Designing a minibinder against chemotaxis protein CheW from Deferribacter

Target sequence: MALKQFVVFSLLNEKYAIDIMKVDEIIRMMEITTIPKAEYFIEGIINLRGKVIPVIDLKKKFGLEPKEYDKYTRIMVVNIRDKKIGFIVDEVDEVMRIDEDDIDSTSTFTSNINDNFIIGVAKTEKGLIVIIDIEKVVSDEETAGLDIY

Starting binder sequence: EIKLDKKNIILKEGGDRASADMKDPEGEEVGSVQLRIEDGKYYLAEADEDNNETRKEISKEEFKELYDEFKKLQ

All structures and outcomes described here were computed, and none was checked by experiment.

Variant 1. The binder mutations K to L at position 7, Q to E at 34 and R to F at 36 sharply decreased predicted affinity. Binder K7 had rested against target E94, Q34 had hydrogen-bonded to target E25, and R36 had lain against target R49. The variant could not be placed reliably. A glutamate beside E25 may have been repelled, but no mutation was tested alone.

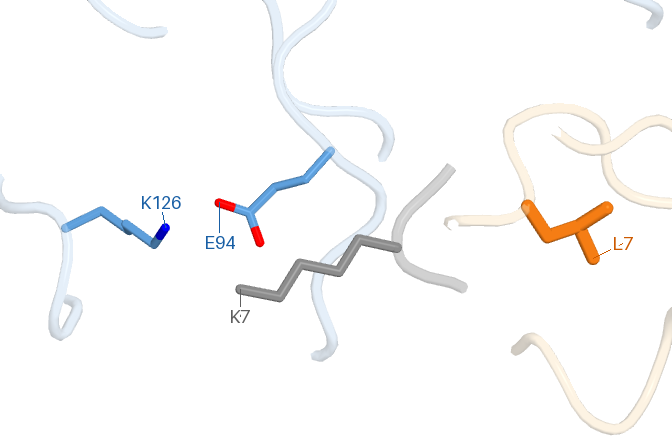
K to L at binder position 7 near target E94 and K126, with the variant laid onto the earlier pose, the old side chain gray, the new one orange and target residues blue. These views use one predicted model apiece and draw its polar contacts as dashes; some don't hold up in repeat predictions, and the text doesn't count them.

Variant 2. E to D at position 29 was predicted to be harmful. This loop glutamate had formed salt bridges with target R28 and R74, and the variant had no dependable binding pose. Aspartate keeps the charge but is one carbon shorter, so reach may have mattered in this background.

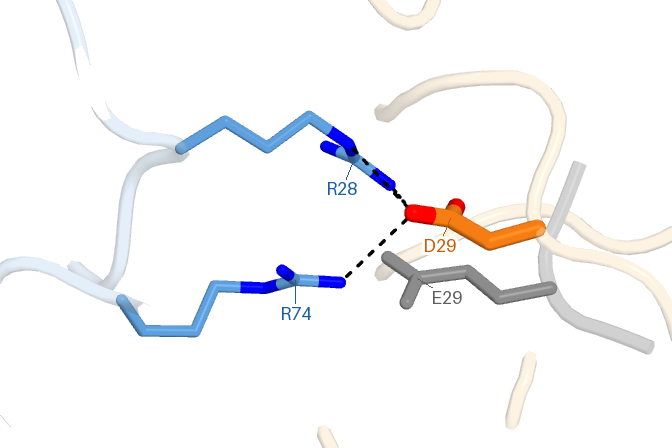
E to D at binder position 29, with target R28 and R74.

Variant 3. With K to E at position 7, I to L at 9 and Q to L at 74, the modelled interface deteriorated badly. Binder K7 had made a backbone hydrogen bond with target V95, I9 had grazed target I20 and V95, and Q74 had hydrogen-bonded to target R97 through backbone. The new pose was uncertain. Placing an acid next to target E94 was one plausible cause.

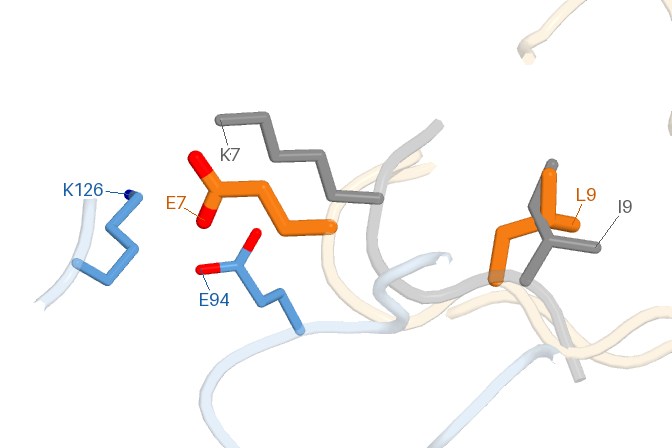
K to E at binder position 7 and I to L at 9, with target E94 and K126.

Variant 4. Combining D to N at position 21, K to Y at 23 and E to L at 29 was expected to hurt greatly, and left no credible pose. Binder D21 and K23 had made no lasting target contact. Suspicion therefore fell on position 29, since leucine cannot form salt bridges with target R28 and R74.

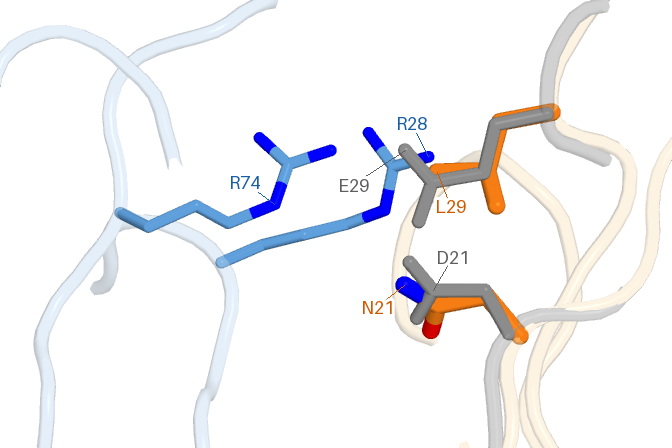
E to L at binder position 29 and D to N at 21, laid onto the earlier pose, with target R28 and R74.

Variant 5. N to S at position 8, I to M at 10 and E to D at 29 increased predicted affinity, making this variant the current lead. In the binder's first strand, M10 kept isoleucine's contacts with target I20 and I26 and added V23, perhaps because its longer, flexible chain fitted that hydrophobic patch. S8 only brushed target V95, and D29 retained the salt bridges to target R28 and R74. Elsewhere, binder D21 gained a salt bridge and G31 a backbone hydrogen bond with R28, while E13 met target M21. Since D29 alone had been unfavorable, the gain probably required at least one of its companions.

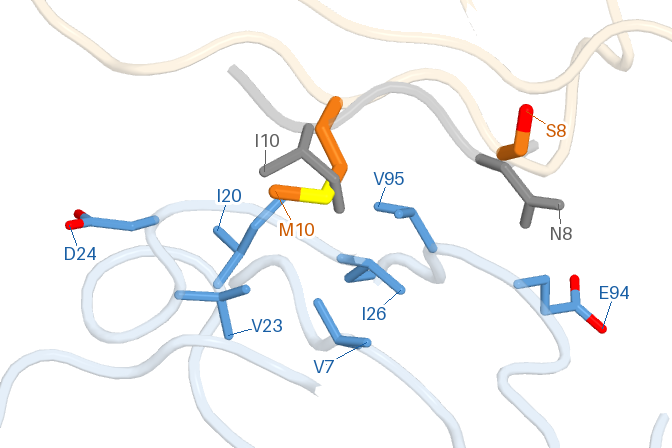
I to M at binder position 10 and N to S at 8, with target V7, I20, V23, D24, I26, E94 and V95.

Variant 6. After D to K at position 5, G to E at 14 and R to F at 17, the binder was predicted to bind far more weakly, with no settled pose. Of these binder residues only R17 had held a steady contact, a salt bridge to target E25. Losing it may have mattered, but so may replacing a flexible loop glycine.

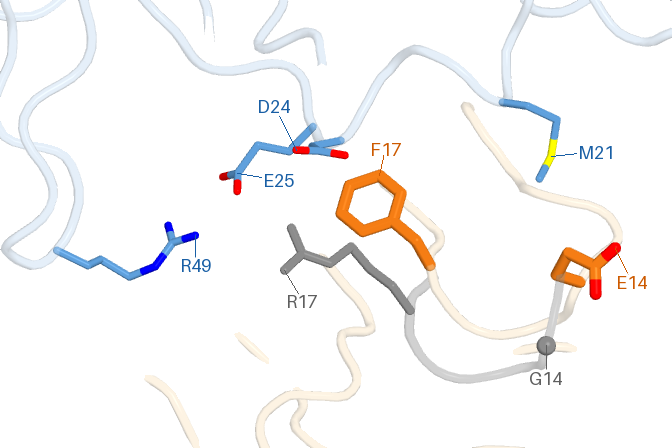
R to F at binder position 17 and G to E at 14, with target M21, D24, E25 and R49.

Variant 7. M to I at position 10, E to D at 13 and D to E at 68 lowered predicted affinity. Binder D13 still touched target M21, and position 68 stayed off the interface. I10 kept target I20 and I26 but lost V23, supporting, without proving, a preference for methionine.

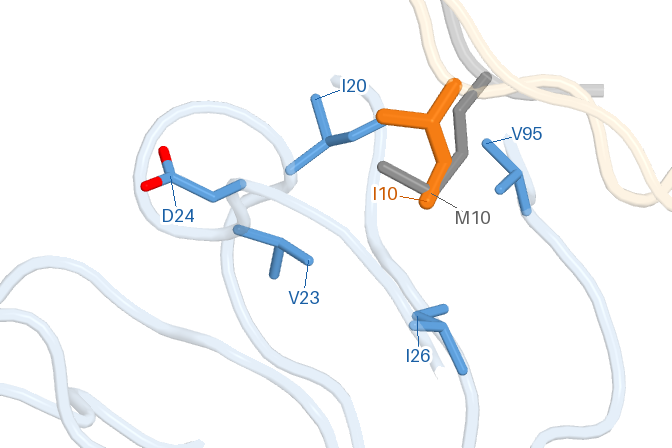
M to I at binder position 10, with target I20, V23, D24, I26 and V95.

Variant 8. D to L at position 21, Q to N at 34 and E to I at 53 were together predicted to be very harmful. The binder's salt bridges from D21 to target R28 and from E53 to target R49 became impossible, and the side chain that had hydrogen-bonded to target E25 was shortened. Without a trustworthy pose, these effects could not be separated.

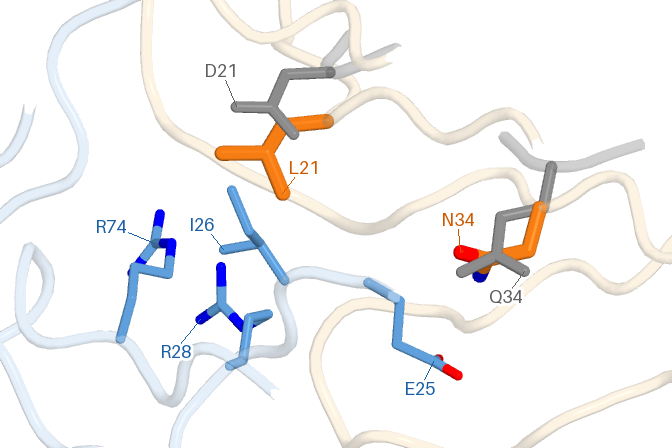
D to L at binder position 21 and Q to N at 34, with target E25, I26, R28 and R74.

Variant 9. K to M at position 7, D to Y at 48 and N to E at 51 caused a steep fall in predicted affinity, and the binder's placement became uncertain. Binder K7 had adjoined target E94, and D48 had skimmed target R28. N51 had hydrogen-bonded to the backbone of target R28 and M29, where a glutamate, lacking a side-chain donor, might fit poorly.

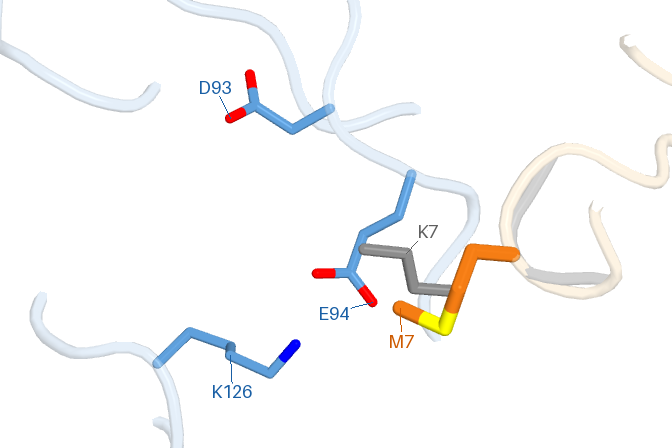
K to M at binder position 7, laid onto the earlier pose, with target D93, E94 and K126.

Variant 10. R to L at position 17, E to K at 38 and E to V at 49 were predicted to be harmless but brought no clear gain, so none was kept. Binder L17 gave up the salt bridge to target E25 and only grazed D24, while positions 38 and 49 remained peripheral. Binder K12 and E13 also lost contacts with target M21. The R17 salt bridge thus appeared dispensable.

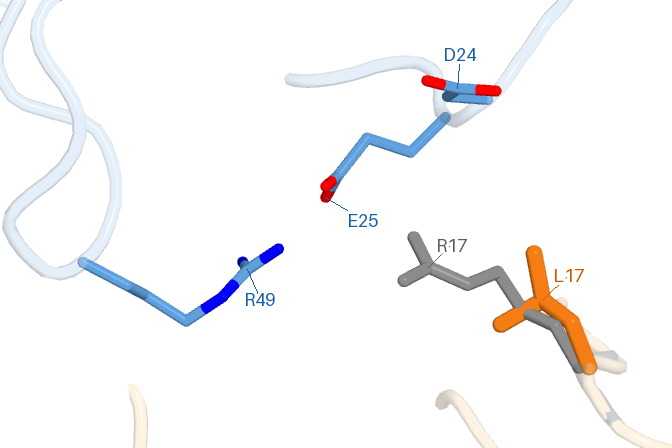
R to L at binder position 17, with target D24, E25 and R49.

Variant 11. With S to Q at position 19, the modelled interface improved, and this became the current lead. The serine, in the binder's second strand, had made no steady contact. Glutamine lay against target E25 and I26 and hydrogen-bonded to the I26 backbone, while binder M10 gained contact with E25. The longer side chain probably carried its amide across a gap that serine could not span.

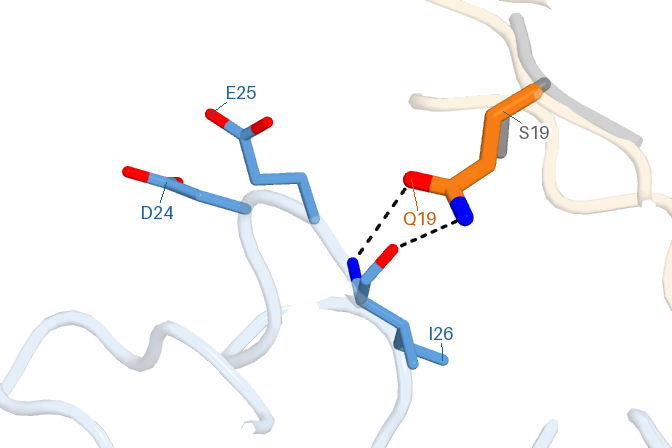
S to Q at binder position 19, with target D24, E25 and I26.

Variant 12. D to K at position 68 left predicted affinity essentially unchanged and was not adopted. Neither residue at this position in the binder's helix engaged the target, which probably explained why reversing the charge was tolerated.

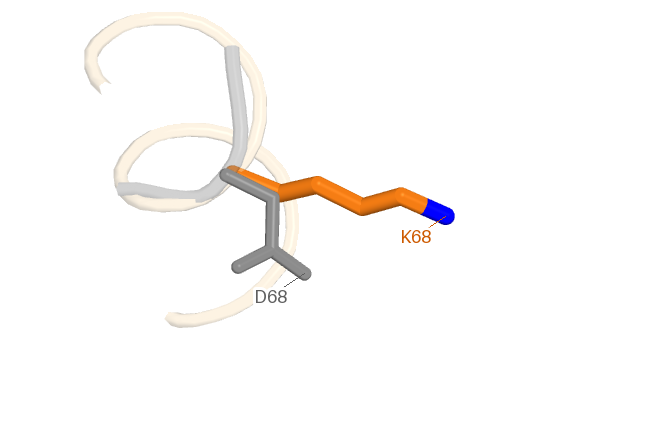
D to K at binder position 68, with no target residue close enough to be drawn.

Variant 13. Introducing M to R at position 10, E to Y at 49 and N to Y at 51 was expected to hurt severely, and no reliable pose emerged. Arginine brought a charge where binder M10 had nestled against target I20 and V23. Bulky tyrosines replaced residues beside target R28, including the hydrogen-bonding N51. Either change could have disrupted the fit.

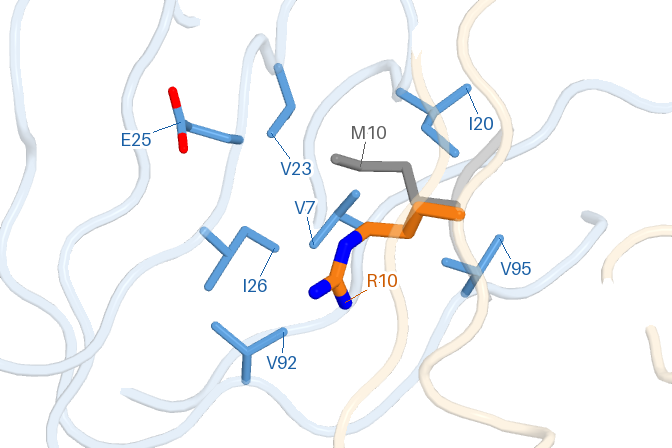
M to R at binder position 10, with target V7, I20, V23, E25, I26, V92 and V95.

Variant 14. I to L at position 37 was predicted to be neutral, and the current lead stood. This conservative swap in the binder's third strand involved no stable target contact before or after.

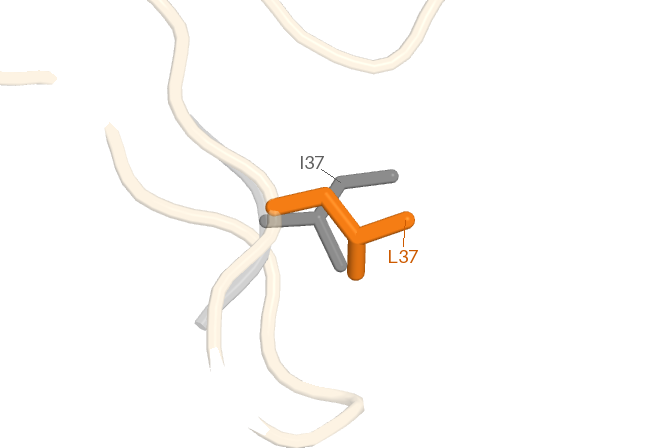
I to L at binder position 37, with no target residue near enough to be shown.

Variant 15. K to M at position 12, R to W at 36 and N to M at 51 greatly decreased predicted affinity. Binder K12 had hydrogen-bonded to the backbone of target I20, M21 and V23, whereas M12 merely leaned on target D24. W36 lost target R49, and M51 touched target I27 and R28 without asparagine's hydrogen bond. Binder M10 also lost target E25. Nonpolar contact apparently could not replace hydrogen bonds to the target's backbone.

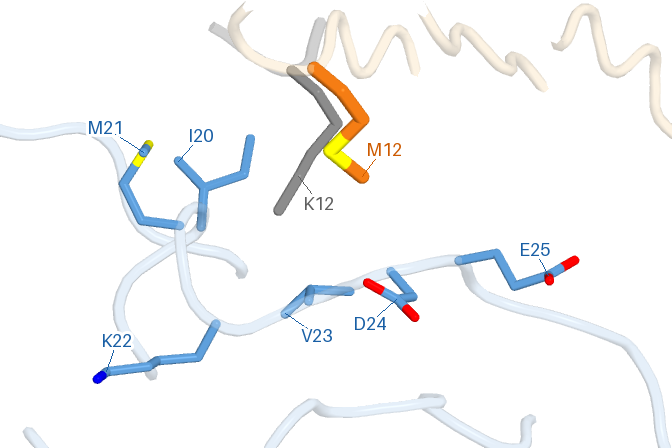
K to M at binder position 12, with target I20, M21, K22, V23, D24 and E25.

Variant 16. With G to Q at position 15, R to F at 17 and Y to M at 67, the binder was predicted to bind more tightly and became the current lead. Binder R17, by then hydrogen-bonded to the backbone of target D24, gave way to a ring lying against target E25. Q15 brushed target M21, and M67 made no steady contact. Binder E13, Q19 and E53 lost contacts with target M21, E25 and R49, respectively, so the contacts did not readily explain the gain. The result did suggest that F17 alone had not caused the drop in variant 6.

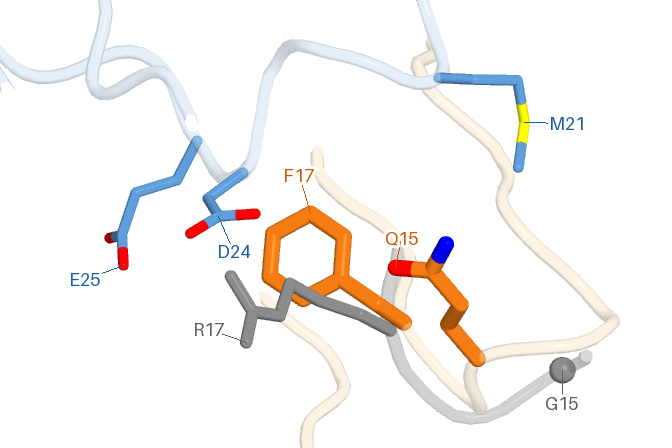
R to F at binder position 17 and G to Q at 15, with target M21, D24 and E25.

Variant 17. R to A at position 36 made the modelled interface deteriorate. Binder R36 had lain against target R49 despite their like charges, and alanine lost that contact. Binder E53 regained its salt bridge to R49, and K12 and Q15 gained contact with target I20 and M21, but this did not compensate. Close contact between the arginines may have outweighed their repulsion.

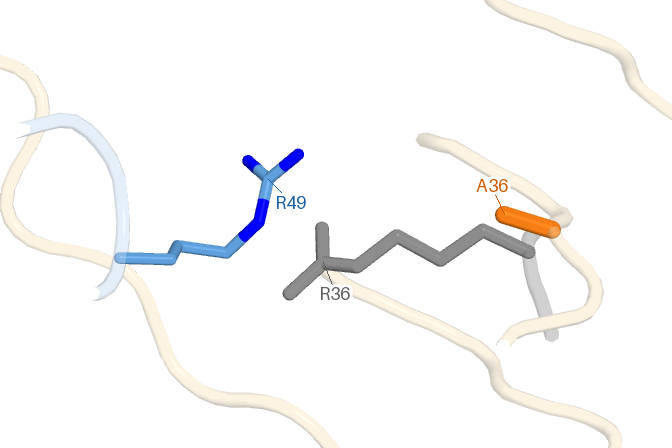
R to A at binder position 36, with target R49.

Variant 18. K to M at position 7, L to Q at 11 and E to Q at 49 reduced predicted affinity. Binder M7 preserved the contact with target E94 and the backbone hydrogen bond with V95. Q11 grazed target Q5 and I20, Q49 still skimmed target R28, and binder M10 and K12 gained contact with target I26 and I20. The contacts did not account for the decline.

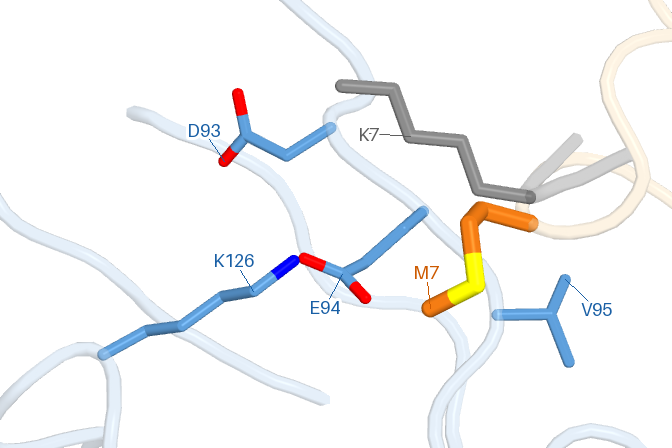
K to M at binder position 7, with target D93, E94, V95 and K126.

Variant 19. K to M at position 12, S to L at 32 and E to R at 38 were predicted to be strongly harmful, leaving no dependable pose. Binder S32 and E38 had only lightly contacted target R28 and R49. As in variant 15, methionine could not supply lysine's hydrogen bond to the backbone of target V23, a likely contributor, though never isolated.

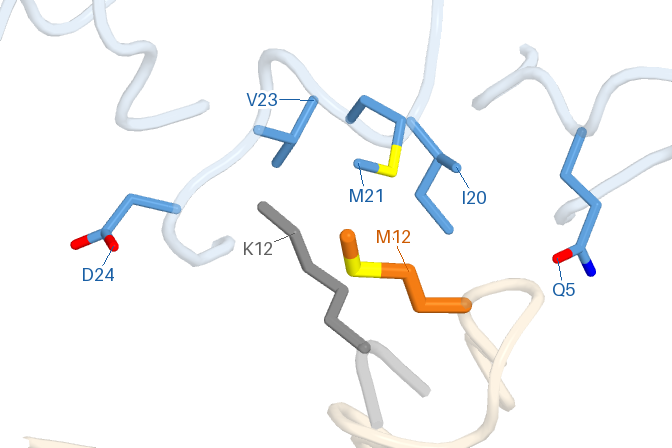
K to M at binder position 12, with target Q5, I20, M21, V23 and D24.

The best design overall was variant 16, which also carried the mutations of variants 5 and 11. It was predicted to bind far more tightly than the starting binder, with a confidently modelled interface.

Final binder sequence: EIKLDKKSIMLKEGQDFAQADMKDPEGEDVGSVQLRIEDGKYYLAEADEDNNETRKEISKEEFKELMDEFKKLQ

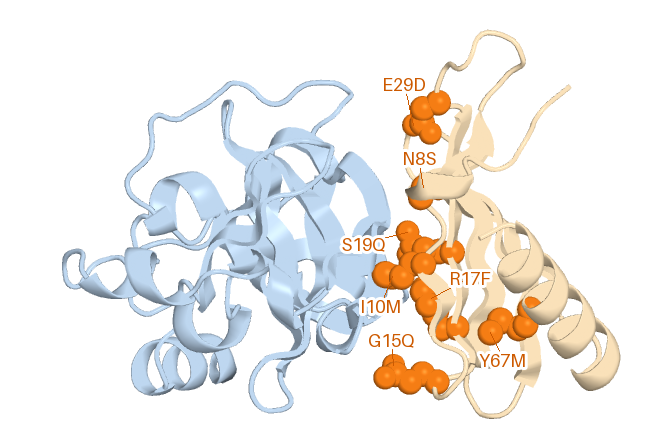
The whole final complex, with the target pale blue, the binder pale orange and side chains that differ from the start as orange spheres.

The predictions favored a binder that followed the target from I20 to R28. At binder position 10, they favored a flexible hydrophobic side chain, methionine, against target I20 and V23. Hydrogen bonds to the target's backbone came from binder K12 to V23, Q19 to I26 and N51 to R28, suggesting that these positions needed donors of suitable reach. Binder Q34 and F17 met target E25, while K7 paired through its backbone with target V95. Around the target's arginines, the preferred design placed acids at binder positions 21 and 29, with both engaging R28 and D29 also reaching R74, and kept binder R36 against R49.

The predictions argued against shrinking binder R36 to alanine. More tentatively, because these mutations came in groups, they disfavored removing the acids at 21 and 29, replacing the donors at 12 and 51, or charging position 10. The clearest single gain came from lengthening a side chain so that it could hydrogen-bond to the target's backbone.